# Design review: a nanobody against the HicA toxin

Target, HicA, the toxin of a bacterial toxin-antitoxin pair: MDKRSVEKGLQKKGFVKDGGDHHYFVYFSMEGKKTPVKTKTSHGSSKYKTLGAPLIAQMARQCKLTKQEFTDLIECPLSQKKYEEQLLDQEII

Starting nanobody (VHH): QVQLVESGGALVQPGGSLRLSCAASGFTSGFYNARWYRQAPGKEREWVAGMIADDGATSYEDSVKGRFTISRDDARNTVYLQMNSLKPEDTAVYYCNVTNERIYWGQGTQVTVSS

Folding the sequences together gives this model.
């Protein structure tokens, strides 16, 4: 997956870059509260503009999603509202 | 470079209406989620309303549901809060925030509801 597209997809769905470290994205609830859900778009020193399958799988787990649900989150079928409902149902937030 | 400026706060009688604006500048690609908060004297800042960028879904704090409406004009990079049927307990400084790479806050606009 393209790194830029994944980062923009995350931001559209309520993730915000950590102010001190541009590698982390933190989920903020619809009410704007910082949650414990966060993910990292790079693994060490990344020279590539694409994210490989292992990193995508890791990011999905960090977002408390299956790989397919993570793809749906980024590519639009899974809305932020539904994502937050899932996190609430799982008592993660 | 990035600035949010709230405006439209005023003194208004109970039952009146106001429209607040939050003008965003300095964003090259616009903003994503938008929210309104308020802080009454001696109280903590509390969330009032939000609109997510994904599908435009809105949400409201229970005490303002049916009275307040959040909206946005992406061409002007502006967020609005339409406040109807205002009550004295709505008196507060109103703040907007928006997200892009980070969370940005405005300086606030005073709303006073008093006879």
């Amino acid at each position: 997956m393209d790194k830029r597209s994944v980062e923009k997809g995350l931001q559209k769905k309520g993730f915000v870059k950590d102010g001190g470290d541009h590698h982390y994205f933190v989920y903020f609830s619809m009410e704007g509260k910082k949650t414990p859900v966060k993910t990292k778009t790079s693994h060490g020193s990344s020279k590539y503009k694409t994210l490989g399958a292992p990193l995508i799988a890791q990011m999905a787990r960090q977002c408390k999603l299956t790989k397919q649900e993570f793809t749906d989150l980024i590519e639009c079928p899974l809305s932020q509202k539904k994502y937050e409902e899932q996190l609430l149902d799982q008592e993660i937030i | 470079q990035v600035q949010l400026v709230e405006s439209g706060g005023a003194l208004v009688q109970p039952g009146g209406s106001l429209r607040l604006s939050c003008a965003a500048s300095g964003f090259t690609s616009g903003f994503y989620n938008a929210r309104w908060y308020r802080q009454a004297p001696g109280k903590e800042r509390e969330w009032v309303a939000g609109m997510i960028a994904d599908d435009g879904a809105t949400s409201y704090e229970d005490s303002v549901k049916g009275r307040f409406t959040i909206s946005r004009d992406d061409a002007r990079n502006t967020v609005y809060l339409q406040m109807n049927s205002l009550k004295p307990e709505d008196t507060a400084v109103y703040y907007c925030n928006v997200t892009n790479e980070r969370i940005y806050w405005g300086q606030g606009t005073q709303v006073t509801v008093s006879s």

The site on HicA spans helical residues (K8, Q11 to K13, Q80, K81), strand residues (V16, K17, F28, S29) and loops (G14, G19, M30 to G32, S79). Numbering is sequential along each chain, not an antibody scheme. Edits always refer to the binder.

All structures and outcomes here come from computation, and no affinity has been measured.

## 1. Y32→F and A57→T

Y32 in CDR1 rests against the target's Q11 and K12, while A57 in CDR2 makes no steady contact. Under these edits, predicted binding is better than at the start, and this becomes the running best.

F32 keeps the same partners, and T57 grazes the target's M30. Binder N33 loses its hydrogen bond to Q80, and binder D54 leaves S79. Threonine's extra reach may help, but this step cannot separate the edits.

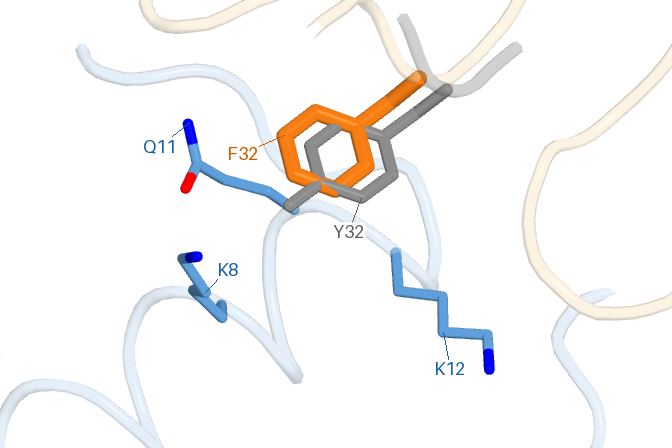
Y32→F beside target K8, Q11 and K12, with the old side chain gray, the new one orange and the target blue. In every panel, a dashed line is a polar contact in that particular model; the text goes by what most predictions agree on, which may be fewer bonds.

## 2. D54→N and I103→T

D54 in CDR2 forms a salt bridge with the target's K13 and a hydrogen bond to the Q80 backbone. I103 in CDR3 lies against target V16 and F28. Compared with the running best, the pair is predicted to bind far worse and is dropped.

No reliable binding pose emerges. Asparagine removes the charge facing K13, and threonine offers less hydrophobic surface, so either could be responsible.

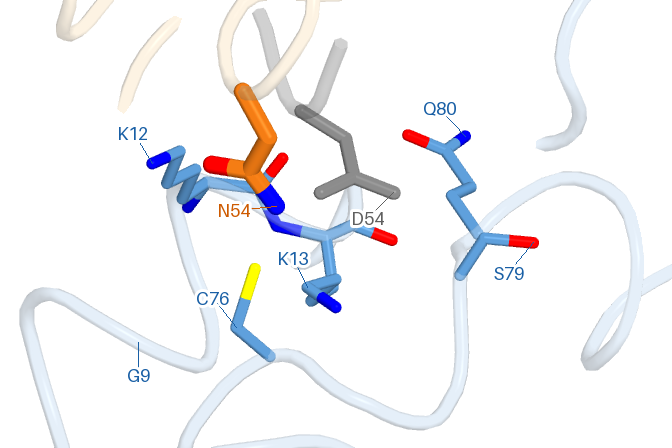
D54→N, laid onto the earlier pose, near target K12, K13, S79 and Q80.

## 3. D54→R and I103→W

These edits replace the acid paired with target K13 and the isoleucine against V16 and F28. The variant shows a large loss in predicted affinity and is set aside.

It cannot be placed with confidence. Arginine would put a positive charge beside a lysine, and tryptophan may be too bulky, though neither is tested alone.

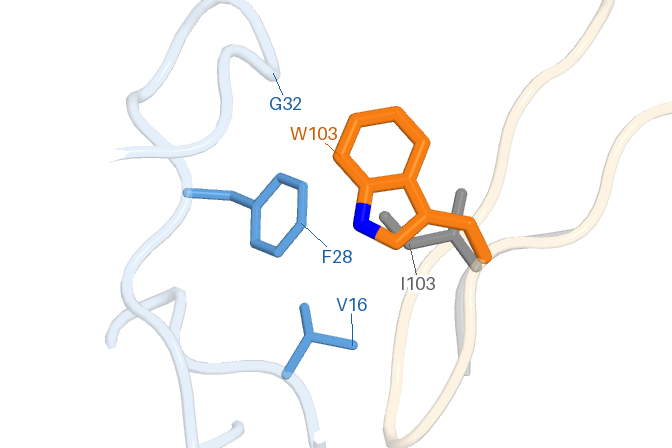
I103→W, laid onto the earlier pose, near target V16, F28 and G32.

## 4. R35→D and I52→Q

R35 in CDR1 hydrogen-bonds to the backbone of target S29 and M30 and touches G32. I52 in CDR2 contacts M30 and Q80. The prediction is sharply reduced binding, so the running best stays.

The pose is uncertain. Aspartate is short and cannot donate hydrogen bonds to backbone carbonyls as arginine can, while glutamine puts a long polar group beside methionine. Both may contribute.

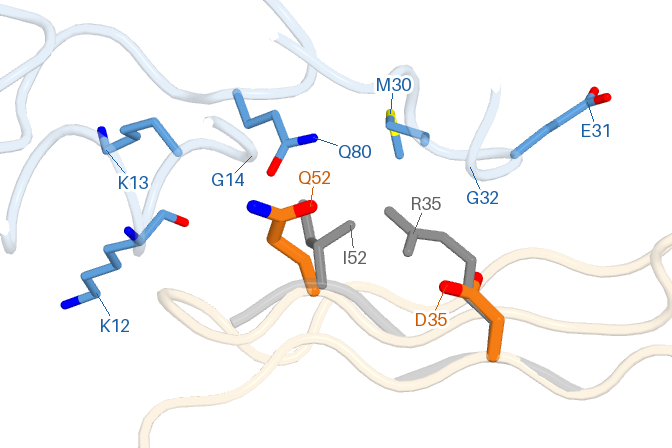
R35→D and I52→Q, laid onto the earlier pose, near target M30, E31, G32 and Q80.

## 5. D54→N and T57→L

D54 pairs with the target's K13, and T57 only brushes M30. These edits are expected to lower affinity greatly, and neither is kept.

Again there is no dependable pose. D54→N is shared with step 2, which casts suspicion on the lost charge without clearing leucine.

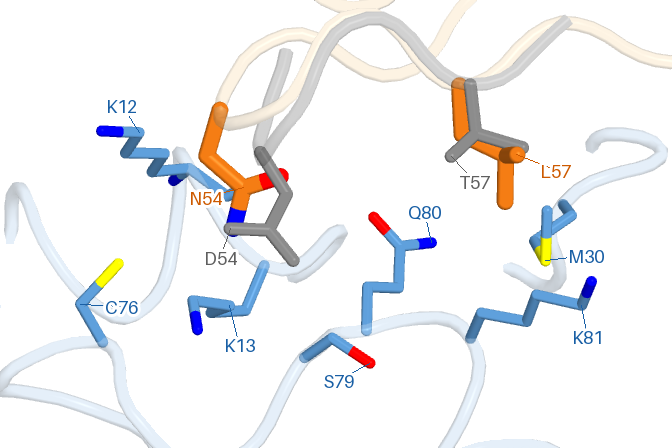
D54→N and T57→L, laid onto the earlier pose, near target K13, M30, Q80 and K81.

## 6. I103→M

I103 covers the target's V16 and F28. Under this edit, predicted binding is essentially unaffected, and isoleucine stays.

Methionine keeps F28 but loses V16. The patch appears to tolerate another hydrophobic side chain of similar size.

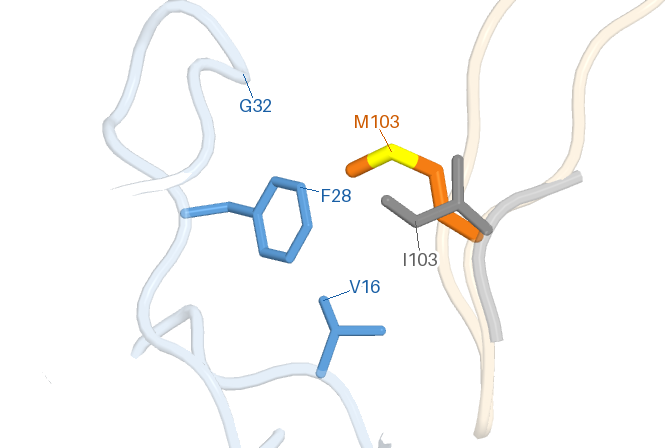
I103→M beside target V16, F28 and G32.

## 7. D54→F and T99→I

D54 engages target K13 and Q80, while T99 in CDR3 lightly touches V16. Against the running best, the computed result is far worse, and the pair is discarded.

No convincing pose is found. Phenylalanine cannot form the salt bridge, which is the likelier problem, but the effect of I99 remains unknown.

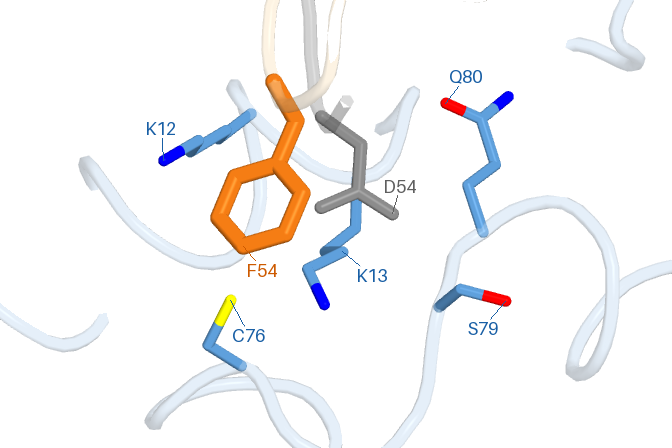
D54→F, laid onto the earlier pose, near target K12, K13, S79 and Q80.

## 8. F32→Y

F32 sits against the target's Q11 and K12, and this edit restores the original hydroxyl. The variant shows no real change in predicted affinity, so the running best keeps F32.

Tyrosine touches the same residues, and the N33 bond to target Q80 and the D54 contact with S79 return. Since this variant differs from the start only by A57→T, that edit probably explains the gain in step 1.

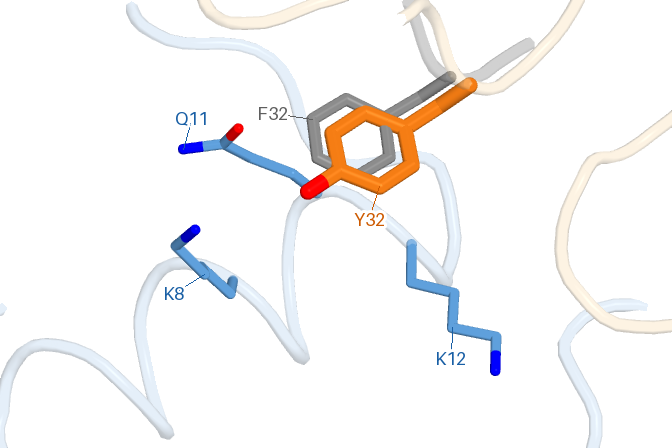
F32→Y beside target K8, Q11 and K12.

## 9. I52→T

I52 lies against the target's M30 and Q80. The prediction is enhanced binding, and this becomes the running best, carrying F32, T52 and T57.

Threonine keeps M30 and releases Q80. Binder F31 and D54 now touch target K12, and T57 reaches K81. D54 stops resting against Q80 but still bonds to its backbone. The smaller, more polar residue may let CDR2 settle more favorably.

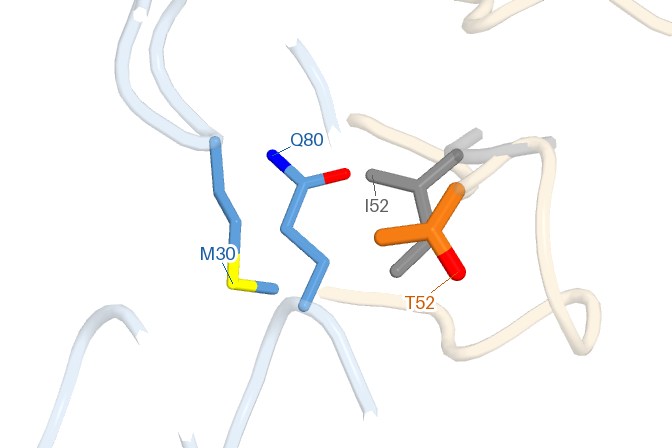
I52→T beside target M30 and Q80.

## 10. D54→Q

D54 now has a backbone-to-backbone hydrogen bond with target K12, alongside its K13 salt bridge and Q80 bond. Glutamine here is expected to lower affinity steeply and is not kept.

This edit alone leaves no trustworthy pose. Lost charge, added length or both could explain it.

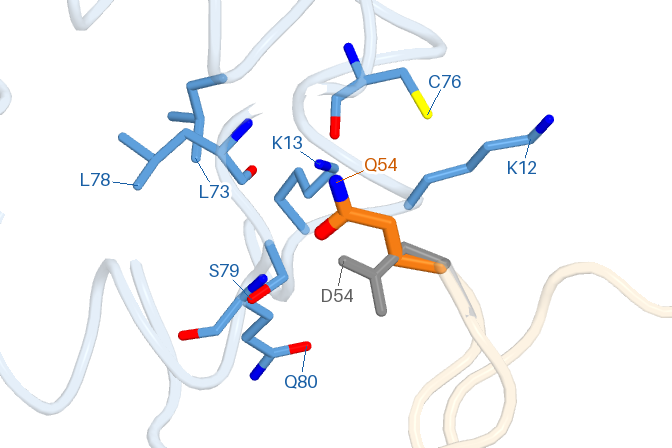
D54→Q, laid onto the earlier pose, near target K12, K13, S79 and Q80.

## 11. N33→S and T52→V

N33 in CDR1 skims the target's Q11, K12, G14 and Q80, and T52 contacts M30. Under these edits, predicted binding is worse, and both are dropped.

Serine makes no steady contact. Valine touches M30 and Q80, as isoleucine did. Binder F32 gains Q11, but F31 loses K12 and T57 loses K81. Valine is about threonine's size, so the hydroxyl at 52 may matter, although shortening N33 could also explain the loss.

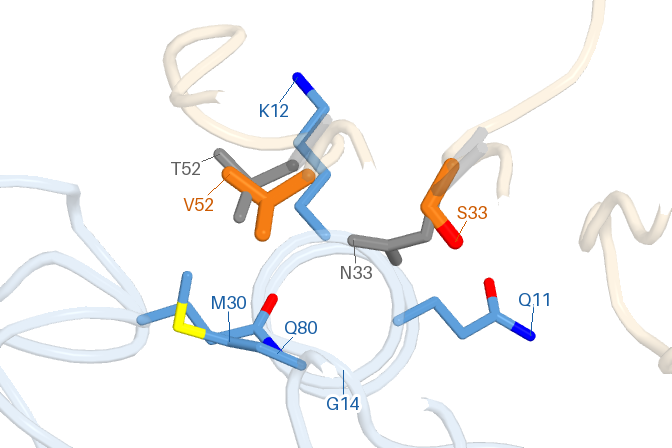
T52→V and N33→S among target Q11, K12, G14, M30 and Q80.

## 12. D54→G and I103→Y

D54 holds target K12, K13 and Q80, and I103 meets V16 and F28. The pair is modelled as far worse than the running best, which stands.

The complex has no confident arrangement. Glycine removes the carboxylate and may loosen CDR2, which obscures any effect of the larger ring at 103.

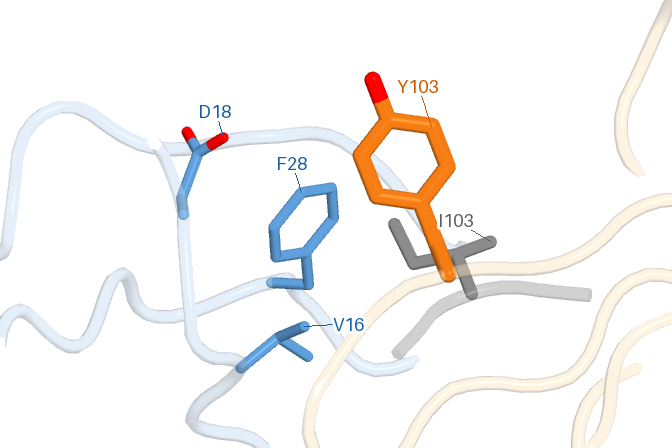
I103→Y near target V16, D18 and F28.

## 13. D54→E

D54 bridges to target K13 and bonds to the K12 and Q80 backbones. Glutamate keeps the charge and adds a methylene. The variant shows a large loss in predicted affinity and is rejected.

E54 retains the salt bridge and the Q80 bond and touches S79, but loses K12. Binder A53 also leaves K12, and T57 leaves K81. Charge alone is not enough: the longer side chain probably displaces CDR2.

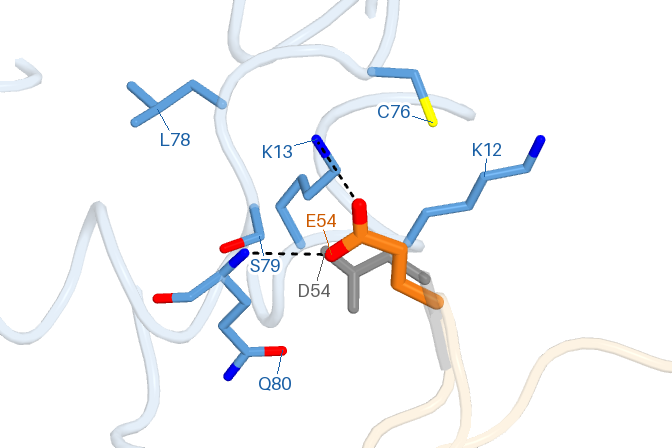
D54→E beside target K12, K13, S79 and Q80.

## 14. F32→Y and T99→V

In the running best, F32 has no steady contact and T99 rests on the target's V16. The prediction is enhanced binding, and both edits join T52 and T57 in the new running best.

Y32 meets target Q11 and K12, and N33 bonds to Q80 again. Binder F31 loses K12, and E101 loses its backbone bond to K17. V99 stays on V16, where a methyl plausibly suits better than a hydroxyl. F32→Y was neutral in step 8, but the background has changed, so neither edit can take sole credit.

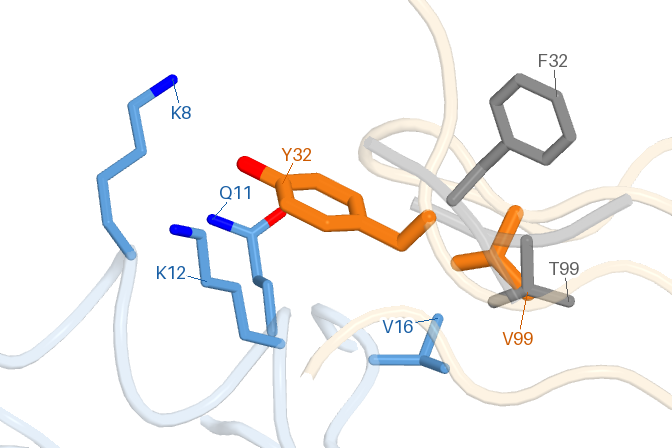
F32→Y and T99→V beside target K8, Q11, K12 and V16.

## 15. T52→I and T57→A

T52 contacts the target's M30, and T57 grazes M30 and K81. Restoring the starting residues is expected to lower affinity greatly, so both threonines stay.

I52 regains Q80, and A57 has no steady partner. Binder D54 gains S79, and E101 bonds to Q11 and K17, but A53 and D54 no longer lie against K12. Together with steps 1 and 9, this suggests that the seating of CDR2 outweighs those added contacts.

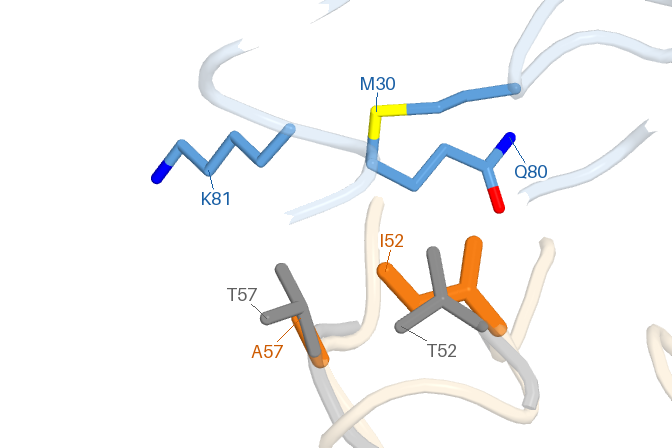
T52→I and T57→A beside target M30, Q80 and K81.

## 16. Y32→N and R35→Q

Y32 rests against target Q11 and K12, while R35 bonds to the S29 and M30 backbone. Under these edits, predicted binding is worse, and neither is kept.

N32 touches only K12. Q35 brushes M30, E31 and G32 without arginine's hydrogen bonds, and binder D54 loses its hold on K12. The missing ring and the shorter reach may both cost something.

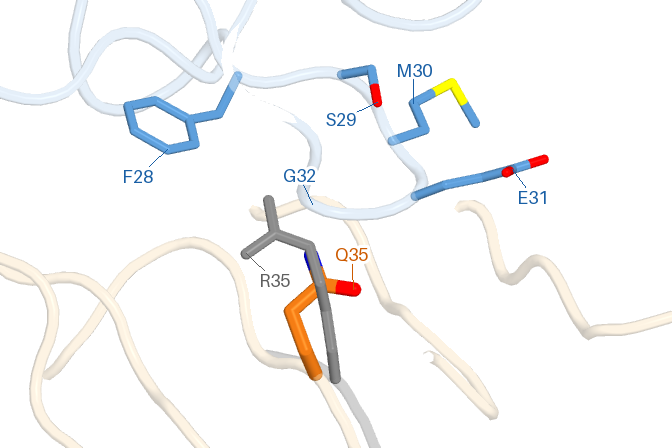
R35→Q beside target F28, S29, M30, E31 and G32.

## The resulting design

The overall best comes from step 14 and differs from the start by I52→T, A57→T and T99→V. Its predicted binding is far better than the start's, and its modelled interface is confident.

Sequence: QVQLVESGGALVQPGGSLRLSCAASGFTSGFYNARWYRQAPGKEREWVAGMTADDGTTSYEDSVKGRFTISRDDARNTVYLQMNSLKPEDTAVYYCNVVNERIYWGQGTQVTVSS

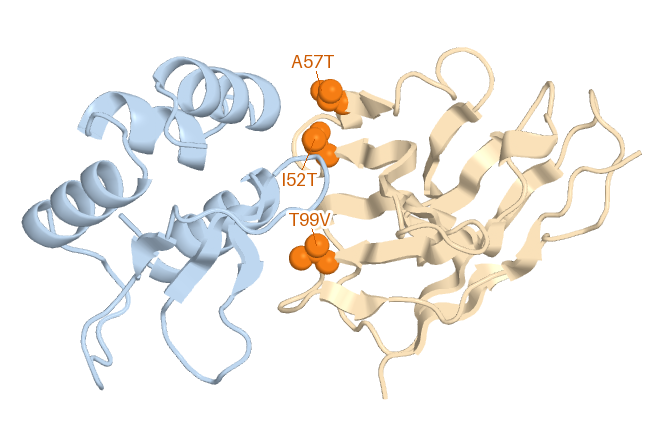
The whole final complex, with the target pale blue, the binder pale orange and the side chains that differ from the start as orange spheres.

## What this target wants

The predictions most clearly favor aspartate at binder position 54, a short acid that pairs with target K13 while the residue bonds to the K12 and Q80 backbones. Every variant replacing it fares far worse, including glutamate and glutamine alone. Nearby, they favor threonine at 52 and 57, beside target M30.

In CDR1, they favor an aromatic ring at 32 for target Q11 and K12, asparagine at 33 for Q80, and arginine at 35 for the S29 and M30 backbone, though losses here come only from paired edits. In CDR3, medium hydrophobic side chains suit the V16 and F28 patch: valine at 99, and isoleucine or methionine at 103. Binder Y37 and W47 meet target E31, and R102 bonds to the G19 backbone, but none of these is varied.

The predictions argue against changing the length or charge of residue 54, shortening R35, returning to isoleucine at 52, or adding contacts at the expense of CDR2's fit against target K12.